Engineer: The target is U6 snRNA-associated Sm-like protein LSm4 from Dothideomycetes.

Target sequence: MLVELKSGETLNGHLVASDTWMNLTLKEVVQTSPDGDRFWRLPEVYVRGNNVRAPPPPLSLPSCSSCR

Starting minibinder: SRRRRLINDLETLILYMIVLANRTGDQDLKAGVQFFLALLHAISDGRVAEAKRAVRSDGFRRSRATERRQFPPEYADSADAFLDALEAYVRRLQ

Folding the sequences together gives this model.
Amino acid sequence: MLVELKSGETLNGHLVASDTWMNLTLKEVVQTSPDGDRFWRLPEVYVRGNNVRAPPPPLSLPSCSSCR
Amino acid sequence: SRRRRLINDLETLILYMIVLANRTGDQDLKAGVQFFLALLHAISDGRVAEAKRAVRSDGFRRSRATERRQFPPEYADSADAFLDALEAYVRRLQ
């Protein structure tokens, strides 16, 4: 799963937990700097939910226009 | 793989619910996050009976109703289509 932060940093990892304050824990994370020049491999990252940029809608097929 | 794609899409749905829960403070969204996290873990860990119970539960219906109400229409339509596919997948698990 790809998580984009409001800072422009990205986190690629697996969502394993959230708490009552809607912060999240990711595992097996690759963190990338906003400019893409640097990256870090981290076994686990705790993320403040308010720093997460809203993801786009799932890339499922759009509604079939001919089916309606 | 289909399983991996469904897991990734479920993670994305949970992430969007987290974002909205942070924005609104809505307790139903927070409950939906915890419900879908539990479902995600059941599927990921191969706990088939638990996953099947989850998609048949009131928690699944309530969490779907919450996303239906809180998500923008286009996002809600995509989420419902995904959740229909996820439910079908879980019901067919060995």

Analyst: All structures and outcomes here are computed, and none has been confirmed by experiment.

Engineer: What do p.Thr12Trp and p.Asn22Ile do together in the binder's first helix?

Analyst: The mutant ranks worse than the template, meaning the best design so far, here the starting one. Trp12 keeps threonine's contact with target Pro55 and adds Pro56 and Leu61, but Ile22 cannot make asparagine's hydrogen bond to the target's Met22 backbone. Binder Glu11 also loses its hold on target Leu15, and binder Val19 leaves target Val52. The helix may sit less well, though either change could be responsible.

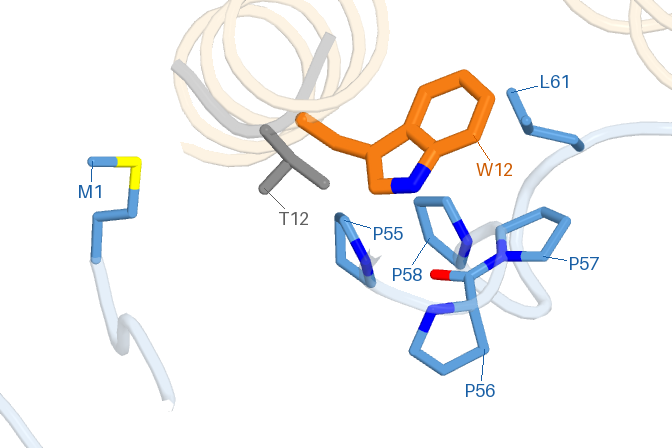
Binder p.Thr12Trp near target Met1, Pro55 to Pro58 and Leu61, with the old side chain gray, the new one orange and target residues blue. The close-ups each come from a single predicted structure, whose polar contacts are dashed; the description keeps to bonds found in a majority of the models.

Engineer: What about p.Ile14Ala in helix 1 with p.Tyr75Phe in helix 5?

Analyst: Predicted affinity is much lower. Ile14 rests against target Leu15, which alanine hardly reaches. Tyr75 lies along target Pro56 to Pro58 and hydrogen-bonds to the Pro56 backbone, whereas phenylalanine lacks the hydroxyl and keeps only Pro57. Separate patches lose contact at once, so the cost cannot be divided between them.

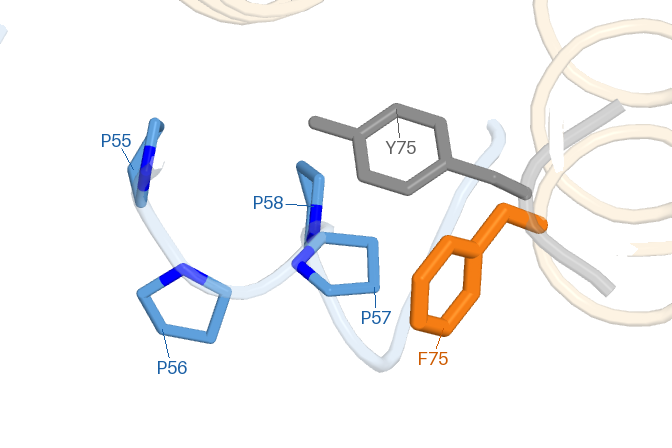
Binder p.Tyr75Phe beside target Pro55 to Pro58.

Engineer: And p.Ser44Arg, in helix 2?

Analyst: The modelled interface improves, and this mutant becomes the template. Serine makes no steady contact, while arginine hydrogen-bonds to the backbone of target Leu15. Nearby, binder His41 now also packs against target Val16. Arginine's length probably lets it reach a strand that serine is too short to use.

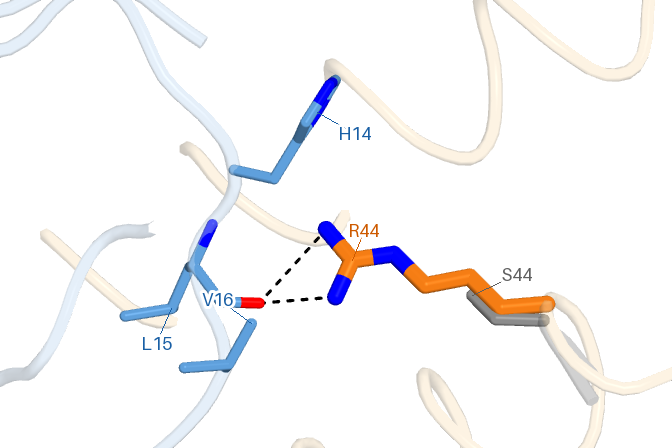
Binder p.Ser44Arg with target His14, Leu15 and Val16.

Engineer: How does p.Val33Phe in helix 2 fare alongside p.Ala85Leu in helix 5?

Analyst: It ranks far worse, with no reliable bound arrangement predicted. In the template, Val33 sits against target Met22, while Ala85 has no lasting contact. A phenyl ring could crowd the methionine, but this pair alone cannot establish that.

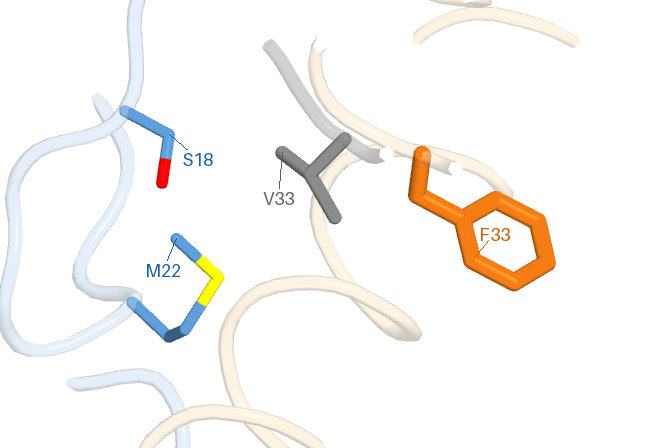
Binder p.Val33Phe near target Ser18 and Met22, with the mutant laid onto the template's pose.

Engineer: What happens with p.Leu15His and p.Arg44Tyr?

Analyst: The modelled interaction gets much weaker, and the binder's placement becomes uncertain. Binder Leu15 normally fills a hydrophobic patch formed by target Met1, Val3, Val52 and Pro55, where a polar histidine would probably be costly to bury. The mutant also removes the arginine that bonds to the target's backbone, so both changes are suspect.

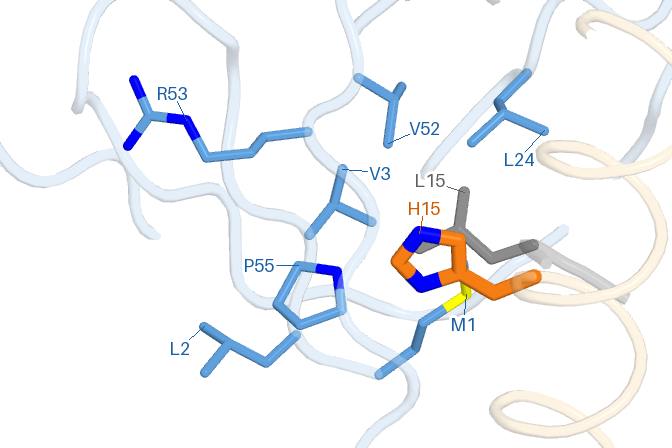
Binder p.Leu15His among target Met1, Leu2, Val3, Leu24, Val52, Arg53 and Pro55.

Engineer: What does p.Asn22Val do?

Analyst: It ranks about the same, and the template keeps asparagine. Valine gives up the hydrogen bond to the target's Met22 backbone but packs against Met22, Gly49 and Asn50. Binder Gln34 also gains a bond to the backbone of target Ser18. These gains may offset the loss, so the asparagine's bond appears replaceable.

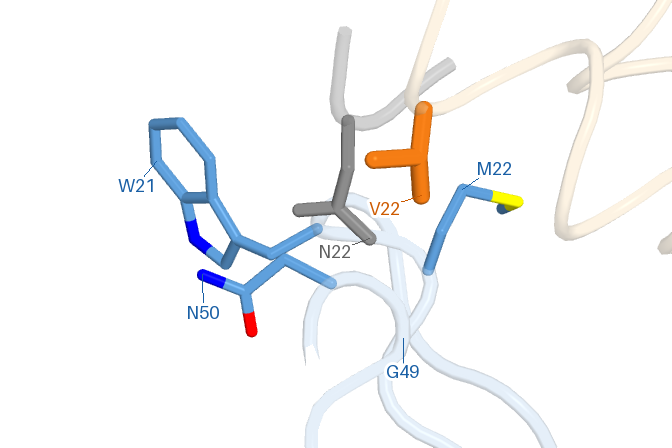
Binder p.Asn22Val with target Trp21, Met22, Gly49 and Asn50.

Engineer: And p.Glu11Leu, in helix 1?

Analyst: The modelled interface deteriorates sharply, leaving no trustworthy pose. Glu11 packs against target Met1 and Leu15 and hydrogen-bonds to the Leu15 backbone. Leucine offers nonpolar surface but no side-chain hydrogen bond, which suggests that this polar link helps position the helix.

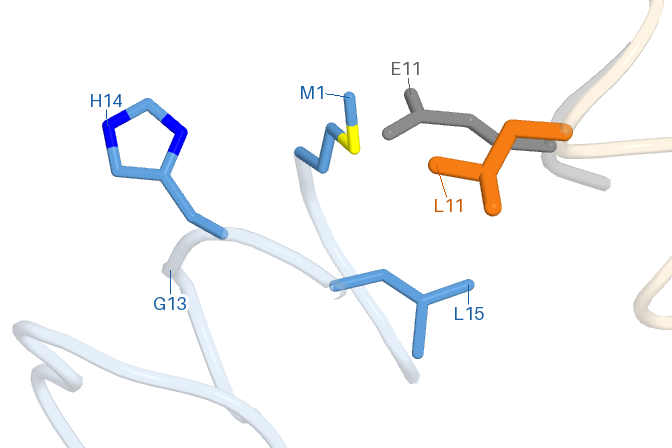
Binder p.Glu11Leu near target Met1, Gly13, His14 and Leu15.

Engineer: How about p.Glu11Asp, with p.Lys30Glu in helix 2?

Analyst: Predicted affinity is far lower, and the complex cannot be modelled with confidence. Aspartate keeps the charge but is a carbon shorter, perhaps too short to reach the target's Leu15 backbone. Lys30 lies against target Met22, and glutamate both shortens that side chain and reverses its charge. Either change could account for the result.

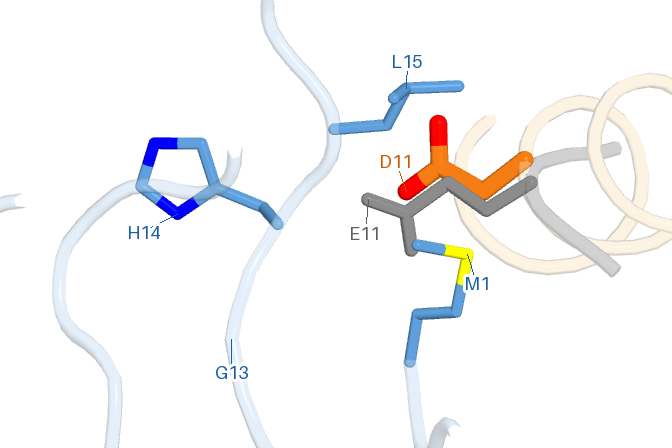
Binder p.Glu11Asp beside target Met1, Gly13, His14 and Leu15.

Engineer: What is the effect of p.Arg44Tyr alone?

Analyst: The modelled interaction gets weaker. The bond to the target's Leu15 backbone disappears, and tyrosine finds no steady contact in its place. This is milder than the pairing with p.Leu15His, implying that the histidine does damage of its own.

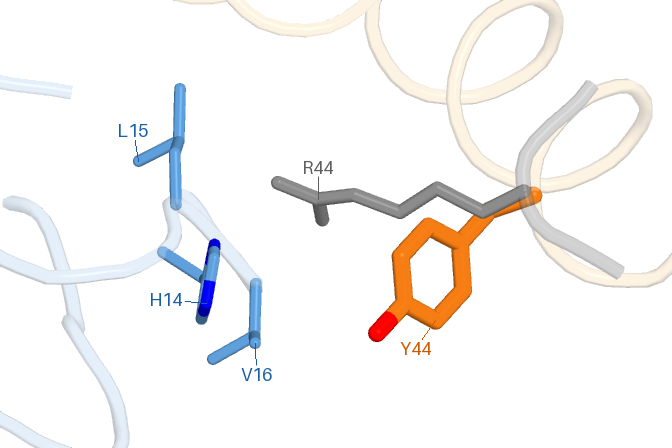
Binder p.Arg44Tyr with target His14, Leu15 and Val16.

Engineer: What about p.Val19Pro, in helix 1?

Analyst: This mutant ranks much worse and has no dependable docked position. Val19 packs against target Val52 and Ala54. Proline lacks the backbone hydrogen needed to continue a helix, so it probably distorts a segment that carries much of the interface.

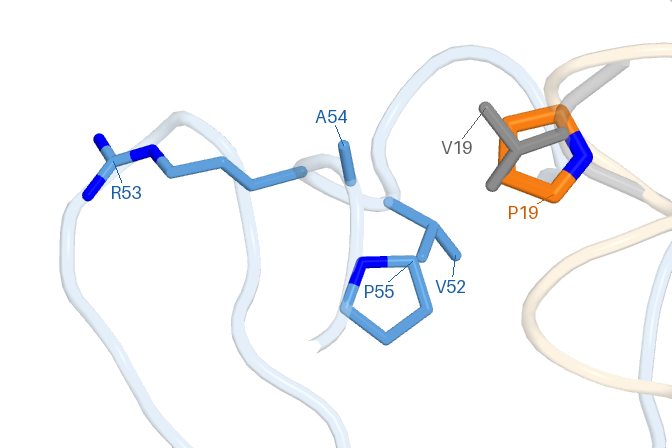
Binder p.Val19Pro beside target Val52 to Pro55.

Engineer: And p.Asn22Trp?

Analyst: The modelled interface deteriorates badly. Tryptophan retains a hydrogen bond to the target's Met22 backbone and touches Met22, Gly49 and Asn50. Farther along the helix, however, binder Leu15 loses target Val3 and Pro55, binder Thr12 slides from Pro55 to Pro56 and Leu59, and binder Tyr16 picks up Pro56. Since valine is tolerated here, the large ring seems to push the helix out of position.

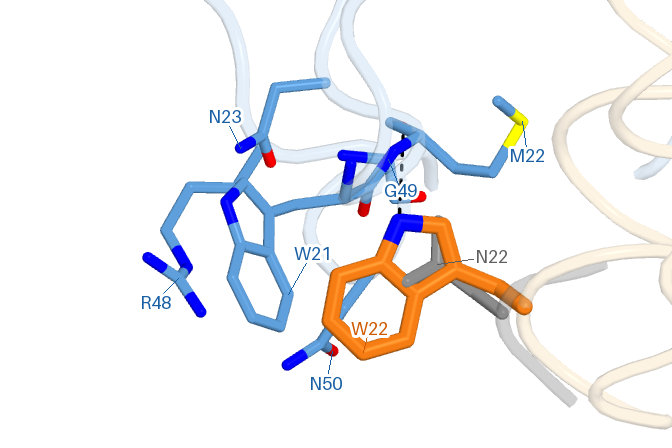
Binder p.Asn22Trp among target Trp21 to Asn23 and Arg48 to Asn50.

Engineer: What comes of combining p.Glu11Ile and p.Val19Tyr?

Analyst: Predicted affinity drops steeply, and no convincing pose emerges. Like leucine, isoleucine cannot replace Glu11's bond to the target's Leu15 backbone. Tyrosine may also be too large for valine's place against target Val52 and Ala54, though its effect is not isolated.

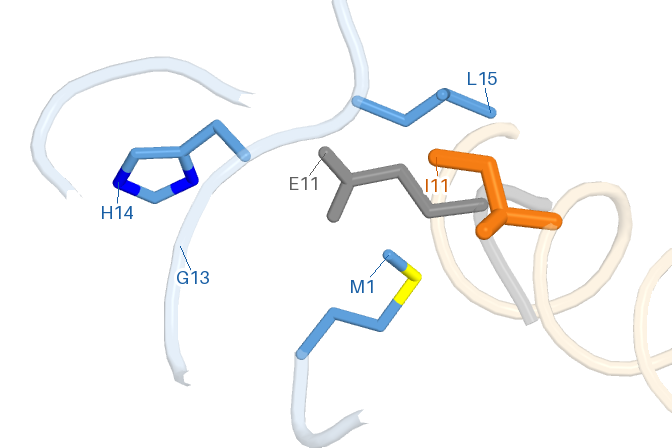
Binder p.Glu11Ile near target Met1, Gly13, His14 and Leu15.

Engineer: How do p.Gly46Arg in a loop and p.Ser78Trp in helix 5 turn out?

Analyst: The modelled interaction gets stronger, and both changes join Arg44 in the template. Position 78 trades serine's hydrogen bond to the target's Pro58 backbone for tryptophan packing against Pro57 and Pro58, while binder Leu15 loses target Val3. Aromatic faces generally pair well with proline rings. Neither glycine nor arginine at 46 makes a steady contact, so tryptophan is the likelier contributor, but the pair is never separated.

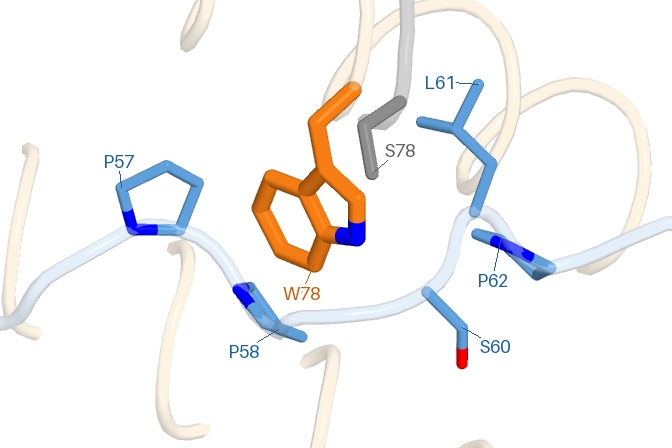
Binder p.Ser78Trp with target Pro57, Pro58, Ser60, Leu61 and Pro62.

Engineer: What does p.Leu37Tyr do in helix 2?

Analyst: It ranks far worse. Tyrosine keeps leucine's contacts with target Leu15, Ala17 and Ser18 and adds a hydrogen bond to the Ala17 backbone. Yet binder Thr12 loses target Pro55, and binder Leu15 loses target Met1. The extra bulk plausibly shifts the binder, costing more in helix 1 than the new bond returns.

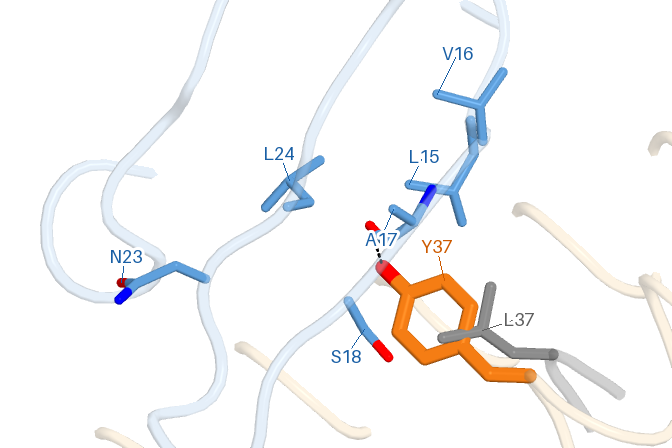
Binder p.Leu37Tyr among target Leu15 to Ser18, Asn23 and Leu24.

Engineer: And p.Tyr75Trp?

Analyst: Predicted affinity is higher, so this change is carried forward. In the current template, Tyr75 bonds to the backbone of target Pro55 and packs against Pro56 and Pro57. Tryptophan preserves all of that and also packs against Pro55. Binder Leu15 regains target Val3, and binder Ala85 meets target Pro62. The broader ring seems to cover the prolines better while still supplying a hydrogen-bond donor.

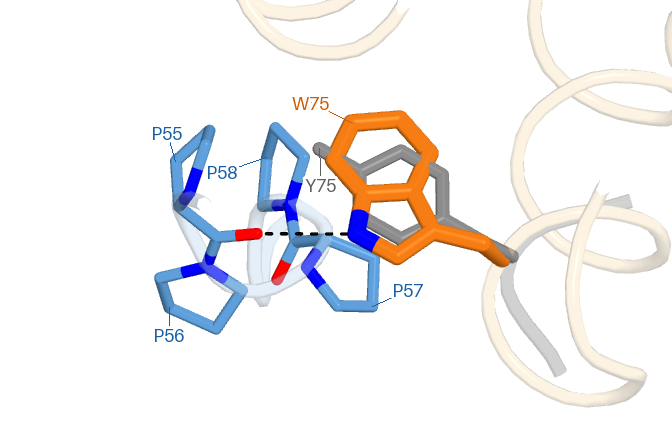
Binder p.Tyr75Trp beside target Pro55 to Pro58.

Engineer: What about p.Arg23Ile in helix 1 with p.Val33Tyr?

Analyst: The modelled interface deteriorates severely, and the binder has no well-defined position. Arg23 only grazes target Ala54, whereas Val33 packs against target Met22. Both mutants with an aromatic at 33 fare this way, which hints at limited room, although each carries another change.

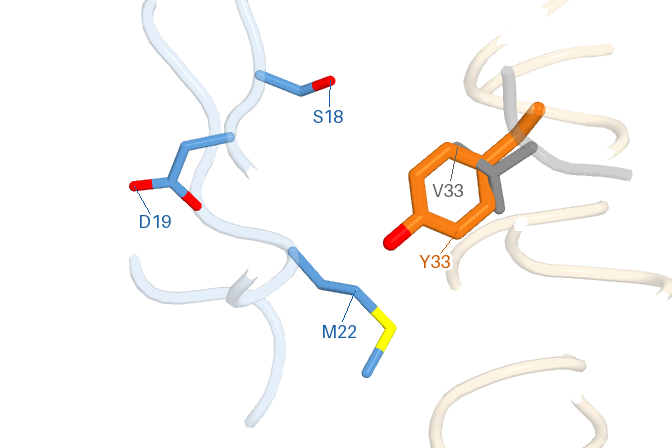
Binder p.Val33Tyr near target Ser18, Asp19 and Met22.

Engineer: How does p.Thr12Glu with p.Trp75Asp compare?

Analyst: The modelled interaction gets far weaker. Glu12 leaves threonine's place on target Pro55 and Pro58 and merely brushes Met1 and Leu2. Asp75 keeps none of tryptophan's contacts, and binder Leu15 loses target Val3, Val52 and Pro55. New contacts from binder Val19 to target Pro55 and binder Gln34 to the target's Ser18 backbone do not compensate. Carboxylates probably suit the nonpolar prolines poorly, but the individual costs are unknown.

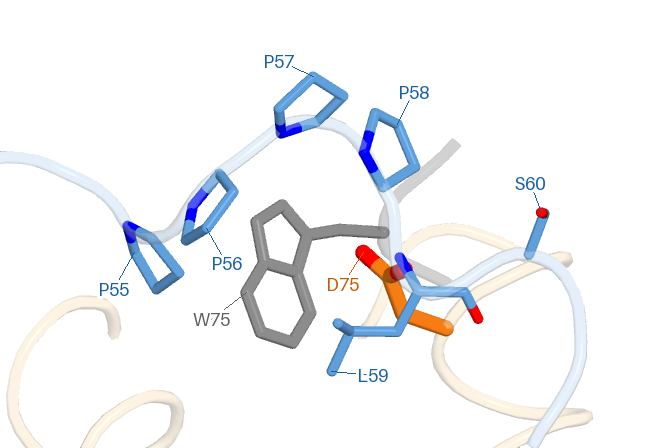
Binder p.Trp75Asp with target Pro55 to Ser60.

Engineer: And p.Ala85Leu by itself?

Analyst: Predicted affinity is essentially unchanged, so alanine stays. Leucine exchanges a contact with target Pro62 for one with Leu61. That tolerance points toward phenylalanine as the problem in the earlier pairing with p.Val33Phe, although the template has changed since then.

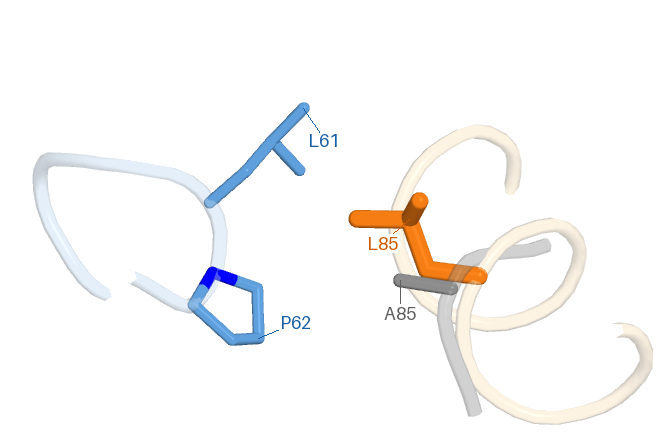
Binder p.Ala85Leu beside target Leu61 and Pro62.

Engineer: Which design is best overall?

Analyst: The one carrying p.Ser44Arg, p.Gly46Arg, p.Tyr75Trp and p.Ser78Trp. It ranks far better than the start, and its interface is predicted with confidence.

Final sequence: SRRRRLINDLETLILYMIVLANRTGDQDLKAGVQFFLALLHAIRDRRVAEAKRAVRSDGFRRSRATERRQFPPEWADWADAFLDALEAYVRRLQ

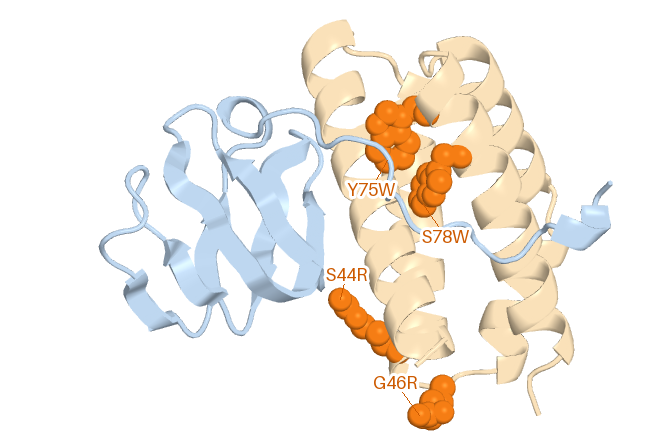
The whole final complex, with the target pale blue, the binder pale orange and side chains that differ from the start shown as orange spheres.

Engineer: So what does this target want from a binder?

Analyst: The predictions favor polar side chains that reach the target's strand backbone: Glu11 and Arg44 to Leu15, with His41 bonding to Val16. They favor compact hydrophobic residues in the middle, with binder Leu15 on target Met1, Val3, Val52 and Pro55, and binder Val19 on Val52 and Ala54. Binder Ile14 and Leu37 cover target Leu15, and binder Val33 meets target Met22. Along the target's proline-rich loop, they favor broad aromatic rings, clearly Trp75 and probably Trp78. Binder position 22 accepts asparagine or valine, and 85 alanine or leucine.

They disfavor a nonpolar residue at binder position 11, proline at 19, tryptophan at 22 and tyrosine at 37 or 44. Paired changes also argue, less firmly, against histidine at 15, aromatics at 33 and acids facing the prolines. An added contact appears to be of little use if it comes with helix 1 losing its own packing.